Student: The target is TD and POZ domain-containing protein 3 from Caerostris darwini, possibly just one domain of it.

Target sequence: MKDKLNKCLEVCDVDTDTLERMIKYMYCDVVEDIGWKDACLLYVAAHTYAIYSLKQKCSMILRESCCLSNVCEIIKHAYNYEDEYLKTFTKQYITGHYREIKEANEWKLLVAAKEKLVLDIVVPLLNTHI

Starting design, a 70-residue minibinder: MSAIKRILYRLTARKIEAIKKNNAERKRILEAAGGGKPSKKTQRKLLAVAKDKKKNVAEGLELLRQIKAQ

Here is the predicted structure of the unmutated complex.
């Protein structure tokens, strides 16, 4: 019942390269070197199919690849898929680099869309000033 | 998307579920055997699961190849 109400993406919504990576992971517990964008796709597929050890592995890949140019996309995934460790990591990263990130187009788009994650970052920053 | 492609994706989903079941069964067999040397009965069970898993993986990958060819 609950699974029907929280229906995940259908298999046909996942590209074949991502499905192949998932099948290979289930066979030999290995994810070959992939870029952060492919790790995001695999992360979503792993969440959809409840292969949580693979989701955790993709979460680690995303943390290791995190940089100014991709952190806004990574934190969106953390919130969308309720990954508390990735949320904490990315919030700390953004907080530590806020001077640079506040000027990025990707951040401005999150602010304009009124994403909850923006408040989670900005409110504590306001509370820590003099 | 064509009807054939939709069928191939559904068959792929069934193989993904079958592989998940193979992995869960292997885990149950290992947990029931504890950490010691596996008995011959346990070894036969593990071999049967491994054979089924290899078949499901091969079939899943073949289905993906067929989808790519569409």
């Amino acid at each position: 019942m609950k699974d029907k109400l929280n229906k995940c993406l259908e298999v046909c919504d996942v590209d074949t390269d991502t499905l192949e990576r998932m099948i290979k992971y289930m066979y030999c517990d290995v994810v070959e070197d992939i870029g952060w964008k492919d790790a995001c796709l695999l992360y979503v597929a792993a969440h959809t199919y409840a292969i949580y050890s693979l989701k955790q592995k993709c979460s680690m890949i995303l943390r290791e690849s995190c940089c100014l140019s991709n952190v806004c996309e990574i934190i969106k995934h953390a919130y969308n898929y309720e990954d508390e460790y990735l949320k904490t990591f990315t919030k700390q990263y953004i907080t530590g680099h806020y001077r640079e990130i506040k000027e990025a187009n990707e951040w401005k788009l999150l602010v304009a869309a009124k994403e909850k994650l923006v408040l989670d970052i900005v409110v504590p920053l306001l509370n820590t000033h003099i | 998307m064509s009807a054939i492609k939709r069928i191939l994706y559904r068959l792929t989903a069934r193989k993904i579920e079958a592989i998940k079941k193979n992995n869960a069964e292997r885990k149950r067999i290992l947990e029931a055997a504890g950490g010691g040397k596996p008995s011959k009965k346990t070894q036969r069970k593990l071999l049967a699961v491994a054979k089924d898993k290899k078949k499901n993986v091969a079939e899943g990958l073949e289905l993906l190849r067929q989808i790519k060819a569409q």

How does this design sit on the target?

Tutor: Nothing here comes from an assay: the structures and all effects on binding are a model's predictions. The binder lays two helices against a mostly helical surface. On the first, Tyr9 rests against target Val11, Cys12, Thr16 and Leu19, while Ile16 meets target Met22, Ile23, Met26 and Tyr49. Binder Ala13 touches target Val11, and binder Ile19 touches target Met26. Binder Lys20 and Asn23 form hydrogen bonds to the target backbone at Tyr49 and Met26, respectively.

On the second helix, Lys53, Val57, Leu61, Leu64 and Ile67 run along the target from Tyr27 past Ile23 to Thr16. Binder Lys68 forms salt bridges with target Asp17 and Glu20.

Student: Each candidate is compared with the parent, meaning the best design so far. What does L61A do in the second helix?

Tutor: Predicted binding is reduced. Binder Leu61 lies against target Ile23, whereas alanine keeps no lasting contact. The longer side chain probably helps by shielding that nonpolar surface from water.

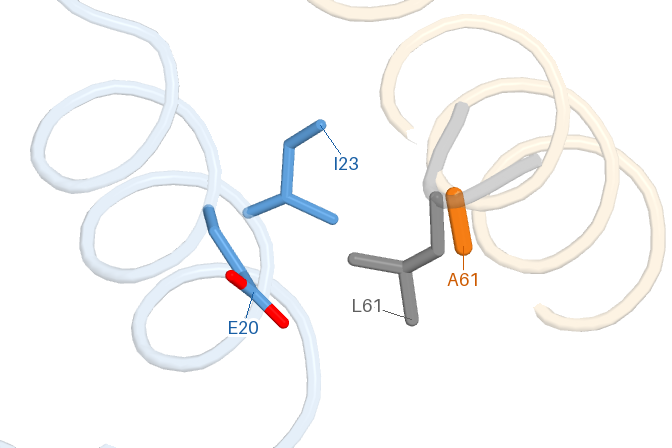
L61A beside target Glu20 and Ile23, with the old side chain in gray, the new one in orange and target residues in blue. Here and below, any dashes link polar atoms that lie close in one sampled model; the text follows the consensus of the predictions, so the two can differ.

Student: What about Y9S, in the first helix?

Tutor: That is a large predicted loss. Binder Tyr9 spreads across target Val11, Cys12, Thr16 and Leu19, and with serine the binder cannot be placed reliably. Serine keeps a hydroxyl but lacks the ring, which suggests that the broad aromatic surface matters here.

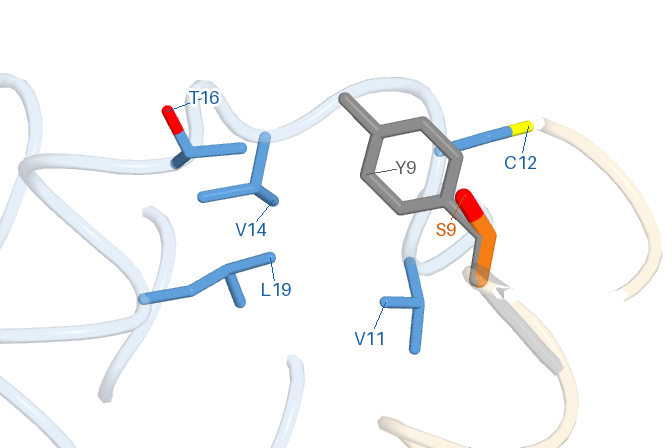
Y9S laid onto the parent's pose, with target Val11, Cys12, Val14, Thr16 and Leu19.

Student: And V57A, in the second helix?

Tutor: Predicted binding is improved, and this candidate becomes the parent. Binder Val57 touches target Ile23 and Tyr27. Alanine keeps only the contact with Tyr27, but binder Leu61 now reaches target Glu20. Trimming the branched side chain may let the helix settle more comfortably against the target.

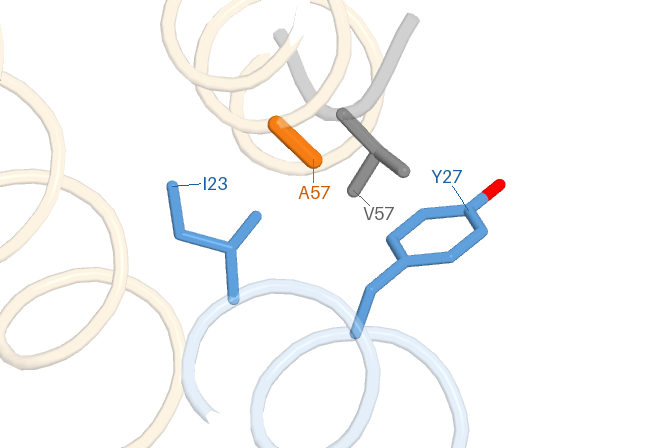
V57A with target Ile23 and Tyr27.

Student: With Ala57 carried forward, how does A13Y fare in the first helix?

Tutor: It is computed to be unfavorable. Binder Ala13 sits against target Val11, while tyrosine reaches target Lys7 and Tyr49 instead. Meanwhile binder Tyr9, one helical turn away, loses its contacts with target Val11 and Cys12. The added ring seems to find its partners at its neighbor's expense, so alanine stays.

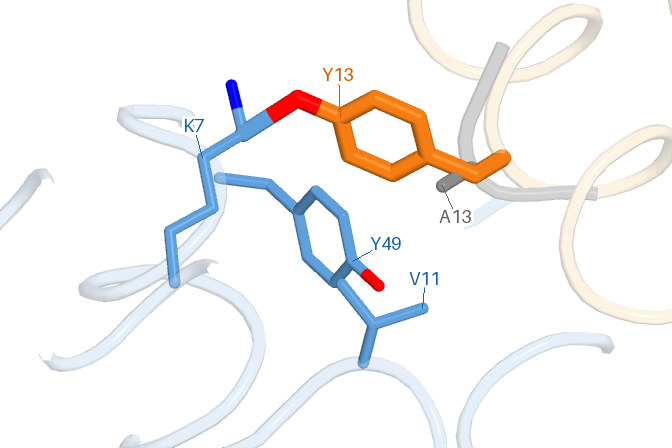
A13Y with target Lys7, Val11 and Tyr49.

Student: What happens with R10Q, on the same helix?

Tutor: Predicted binding is essentially unchanged. Neither arginine nor glutamine holds a steady contact with the target, so the positive charge appears to contribute little. The substitution is not carried forward.

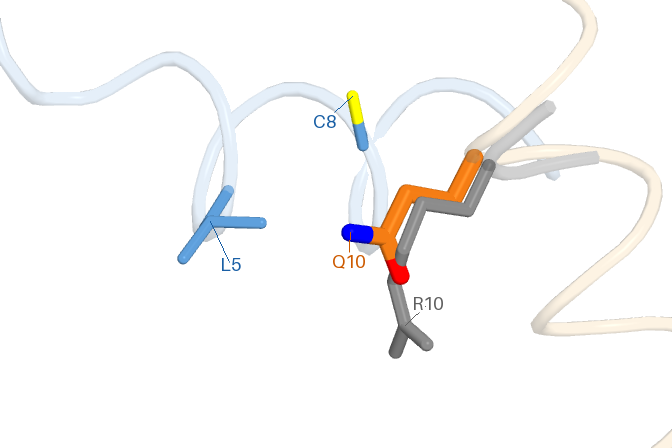
R10Q with target Leu5 and Cys8.

Student: How about K54L, in the second helix?

Tutor: Predicted binding is much weaker. In the parent, binder Lys54 lies against target Tyr27, and leucine does too, so the contacts do not explain the drop. Lysine's charge or its slender, flexible chain may matter, but that is conjecture.

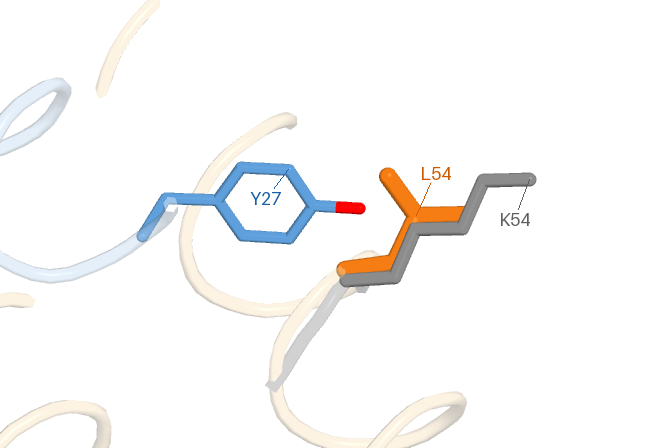
K54L beside target Tyr27.

Student: What does R6V do, early in the first helix?

Tutor: It makes little predicted difference. Binder Arg6 has no persistent partner on the target, while valine settles against target Cys8. An added contact does not necessarily bring a predicted gain, and the parent keeps arginine.

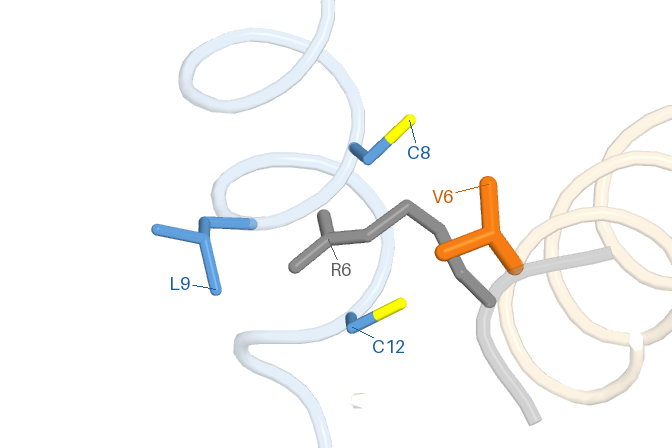
R6V with target Cys8, Leu9 and Cys12.

Student: And K68V, near the binder's C terminus?

Tutor: That brings a predicted loss. Valine preserves the contact that binder Lys68 makes with target Thr16, but gives up the salt bridges to target Asp17 and Glu20. A short, uncharged side chain cannot complement that acidic patch, which is the likely cost.

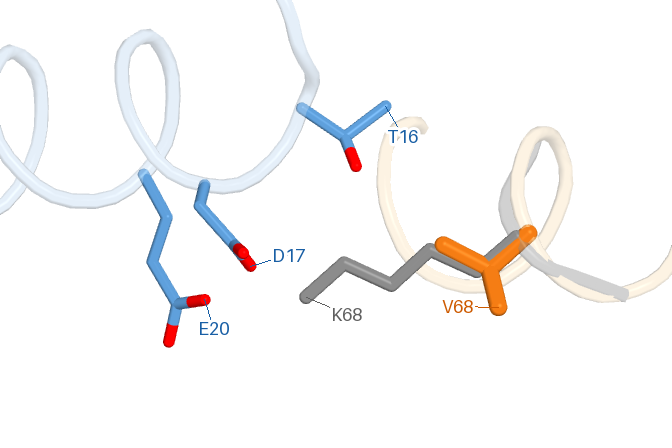
K68V with target Thr16, Asp17 and Glu20.

Student: What comes of E17Q, in the first helix?

Tutor: Predicted binding stays about the same, and the parent stands. Binder Glu17 only grazes target Tyr49, as does glutamine. Removing the charge while keeping a similar shape seems to matter little at this edge of the interface.

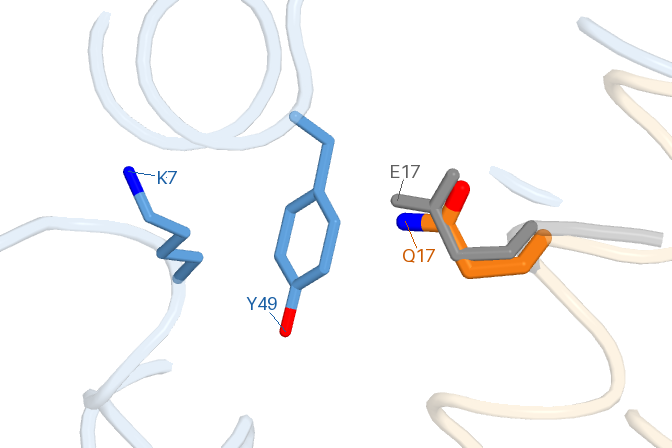
E17Q with target Lys7 and Tyr49.

Student: Next door, what does I16W do?

Tutor: It is computed to be strongly unfavorable. Binder Ile16 nestles among target Met22, Ile23, Met26 and Tyr49, and the tryptophan candidate has no dependable bound arrangement. Both residues are hydrophobic, so size and shape are the probable trouble: a rigid indole may not fit the space that suits isoleucine.

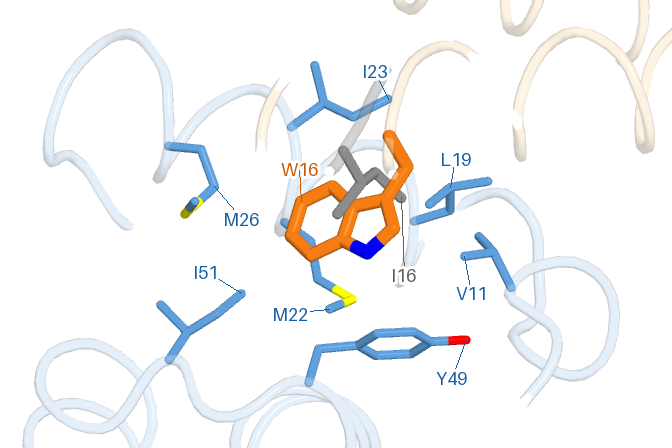
I16W with target Val11, Leu19, Met22, Ile23, Met26, Tyr49 and Ile51.

Student: Returning to binder position 68, what about K68W?

Tutor: Predicted binding is sharply reduced. Lysine touches target Thr16 and pairs with target Asp17 and Glu20, but with tryptophan the binder's placement becomes uncertain. Valine and tryptophan both remove the positive charge, which plausibly accounts for their shared direction. The ring's bulk may add a further penalty.

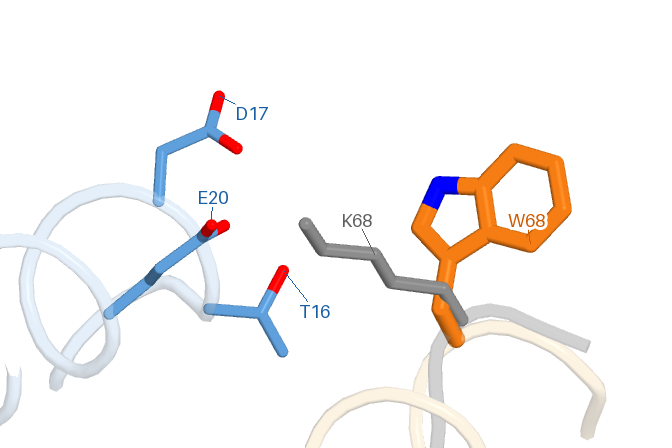
K68W with target Thr16, Asp17 and Glu20.

Student: How does I19L fare, in the first helix?

Tutor: Predicted binding is stronger, so this substitution joins V57A in the parent. Binder Ile19 touches target Met26, and leucine keeps that contact while also reaching target Ile23. Elsewhere, binder Lys20 gains a contact with target Ile51 and binder Leu64 gains one with target Ile23, although binder Ile16 loses touch with that same Ile23. Leucine is the same size as isoleucine but branches farther from the backbone, which may let this hydrophobic cluster fit together better.

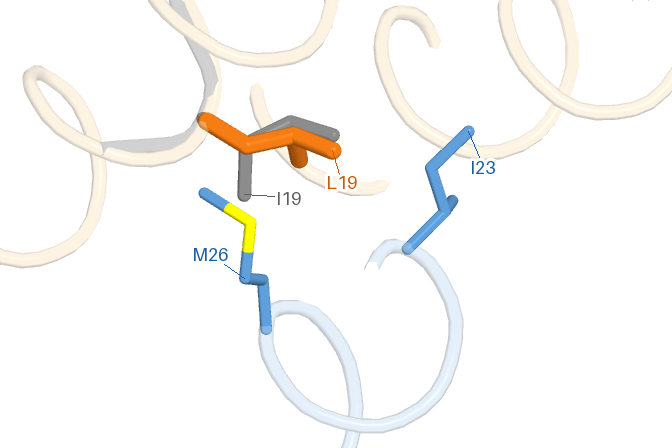
I19L with target Ile23 and Met26.

Student: On that parent, what does T12V do in the first helix?

Tutor: It is computed to be roughly neutral and is not kept. Binder Thr12 brushes target Ile23, and valine brushes target Leu19 as well, while binder Leu64 loses its contact with target Ile23. Swapping a hydroxyl for a methyl apparently offers little where the contact is so light.

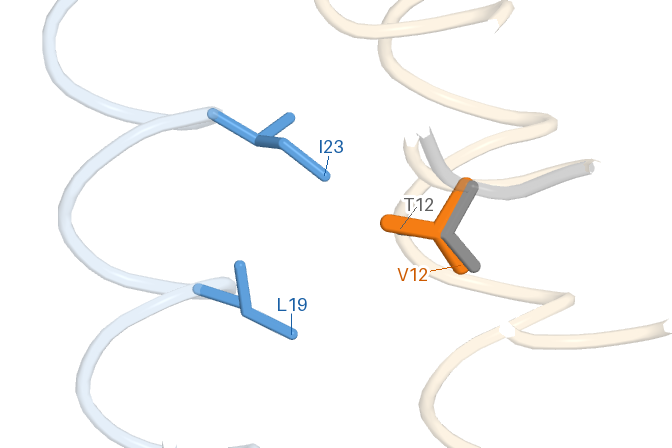
T12V with target Leu19 and Ile23.

Student: And A58D, in the second helix?

Tutor: There is no clear predicted gain or loss, so alanine remains. Neither residue engages the target steadily. The new negative charge probably stays in water, even though its neighbor, binder Ala57, is in the interface.

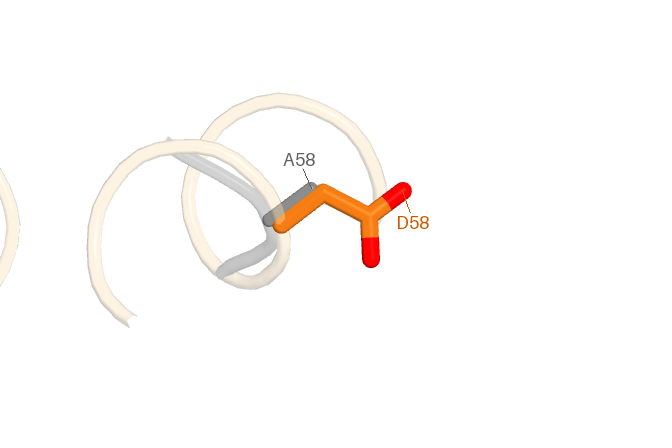
A58D, with no target residue near enough to be drawn.

Student: What about reversing a charge in the first helix with K27D?

Tutor: Predicted binding is about unchanged. Binder position 27 has no stable target contact as either lysine or aspartate. A salt bridge does appear between binder Arg26 and target Asp29, but it brings no evident benefit, perhaps because water competes for those charges. The parent stays as it is.

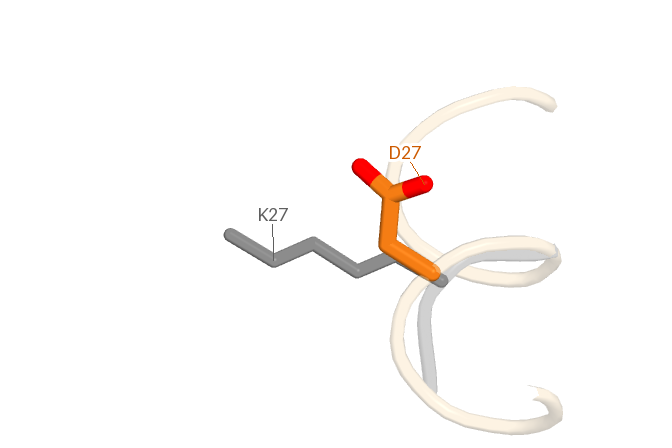
K27D, with no target residue close enough to show.

Student: What does A48P do in the second helix?

Tutor: The predicted effect is negligible, and proline is not adopted. Neither residue has a regular contact with the target, though binder Leu64 loses touch with target Ile23. Proline lacks the backbone hydrogen used in helical hydrogen bonds, so this result is no assurance that the fold would be equally stable.

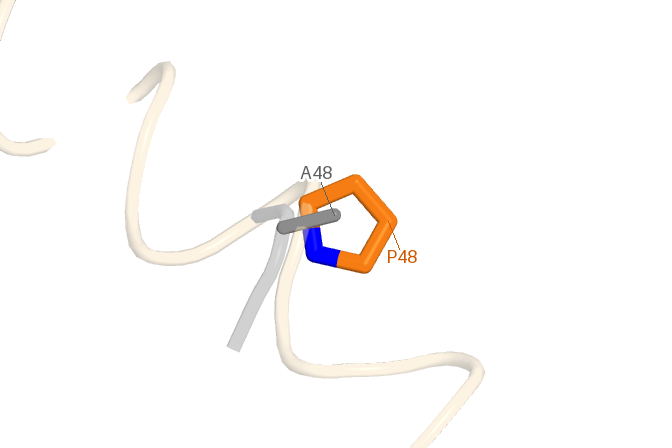
A48P, with no target residue within drawing range.

Student: Farther along that helix, how does L64M turn out?

Tutor: It gives a large predicted loss. Binder Leu64 fits against target Thr16, Leu19, Glu20 and Ile23. Methionine retains all but Ile23, and binder Leu61 picks up target Lys24. The missing contact alone cannot explain the result, since it also disappears with T12V and A48P at no clear cost. Leucine's compact, branched shape may fill this site better than a flexible, unbranched chain.

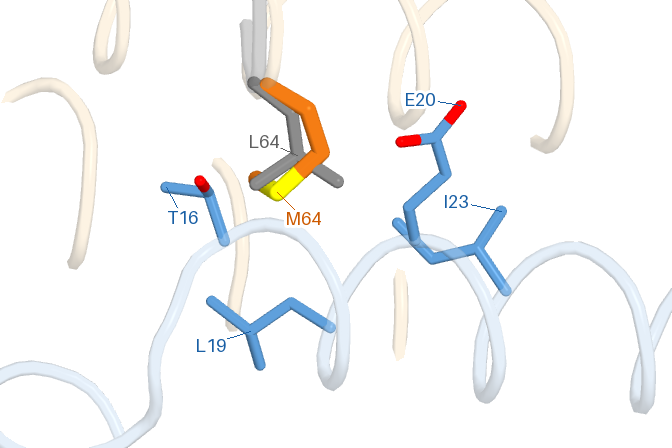
L64M with target Thr16, Leu19, Glu20 and Ile23.

Student: Back in the first helix, what about R10K?

Tutor: Predicted binding is much the same, and arginine stays. In this parent, binder Arg10 just skims target Cys8, while lysine makes no sustained contact. Together with R10Q, this suggests a tolerant position, whether or not the charge is kept.

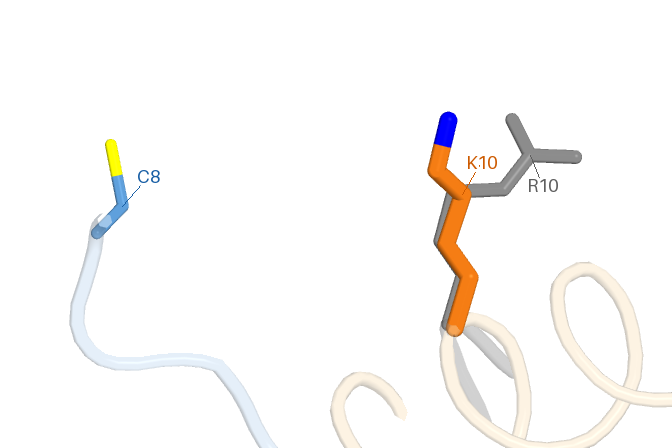
R10K with target Cys8.

Student: And G60S, in the second helix?

Tutor: Predicted binding is weaker. Binder Gly60 scarcely meets target Ile23, and serine makes fuller contact with it. However, binder Leu19 loses target Ile23, binder Leu61 loses target Glu20, and binder Lys68 loses its salt bridge to target Asp17. Even a small side chain may act as a wedge where glycine allows a close approach.

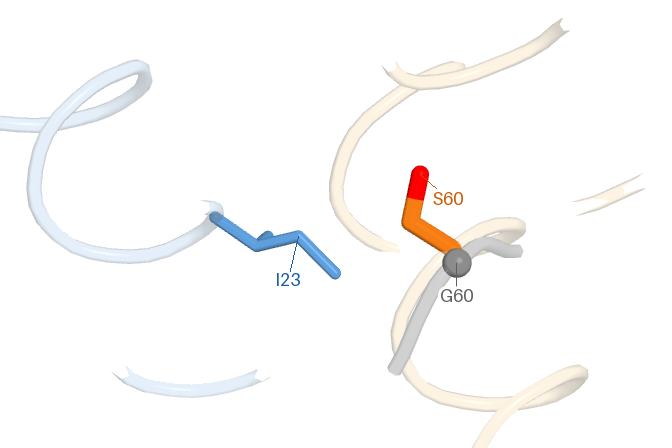
G60S beside target Ile23.

Student: Which design comes out best overall?

Tutor: The one carrying V57A+I19L. Its predicted binding is much stronger than that of the starting design, and its interface is modelled with confidence.

Final sequence: MSAIKRILYRLTARKIEALKKNNAERKRILEAAGGGKPSKKTQRKLLAVAKDKKKNAAEGLELLRQIKAQ

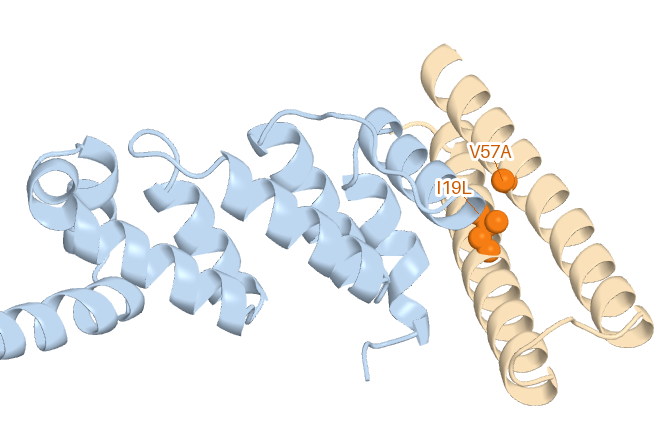
The whole final complex, with the target in pale blue, the binder in pale orange and the side chains changed by V57A+I19L as orange spheres.

Student: So what does this target want from a binder?

Tutor: The predictions favor closely fitted nonpolar side chains over the target surface around Leu19, Met22, Ile23 and Met26. On the binder's first helix, that means a broad aromatic residue at position 9, a medium aliphatic one at 16, and leucine in preference to isoleucine at 19. On the second, they favor leucines at 61 and 64, lysine at 54 beside target Tyr27, and a positive charge at 68 facing target Asp17 and Glu20. Binder Lys20, Asn23 and Lys53 add hydrogen bonds to the target backbone, though no candidate tests their importance.

The predictions also favor keeping binder Ala13, Ala57 and Gly60 small. They argue against adding bulk there or at 16, cutting back Tyr9 or Leu61, putting methionine at 64, or replacing Lys54 or Lys68 with hydrophobic residues. Binder positions 6, 10, 12, 17, 27, 48 and 58 tolerate the substitutions tried but show no predicted gain. A new contact is best judged by what happens to the fit around it.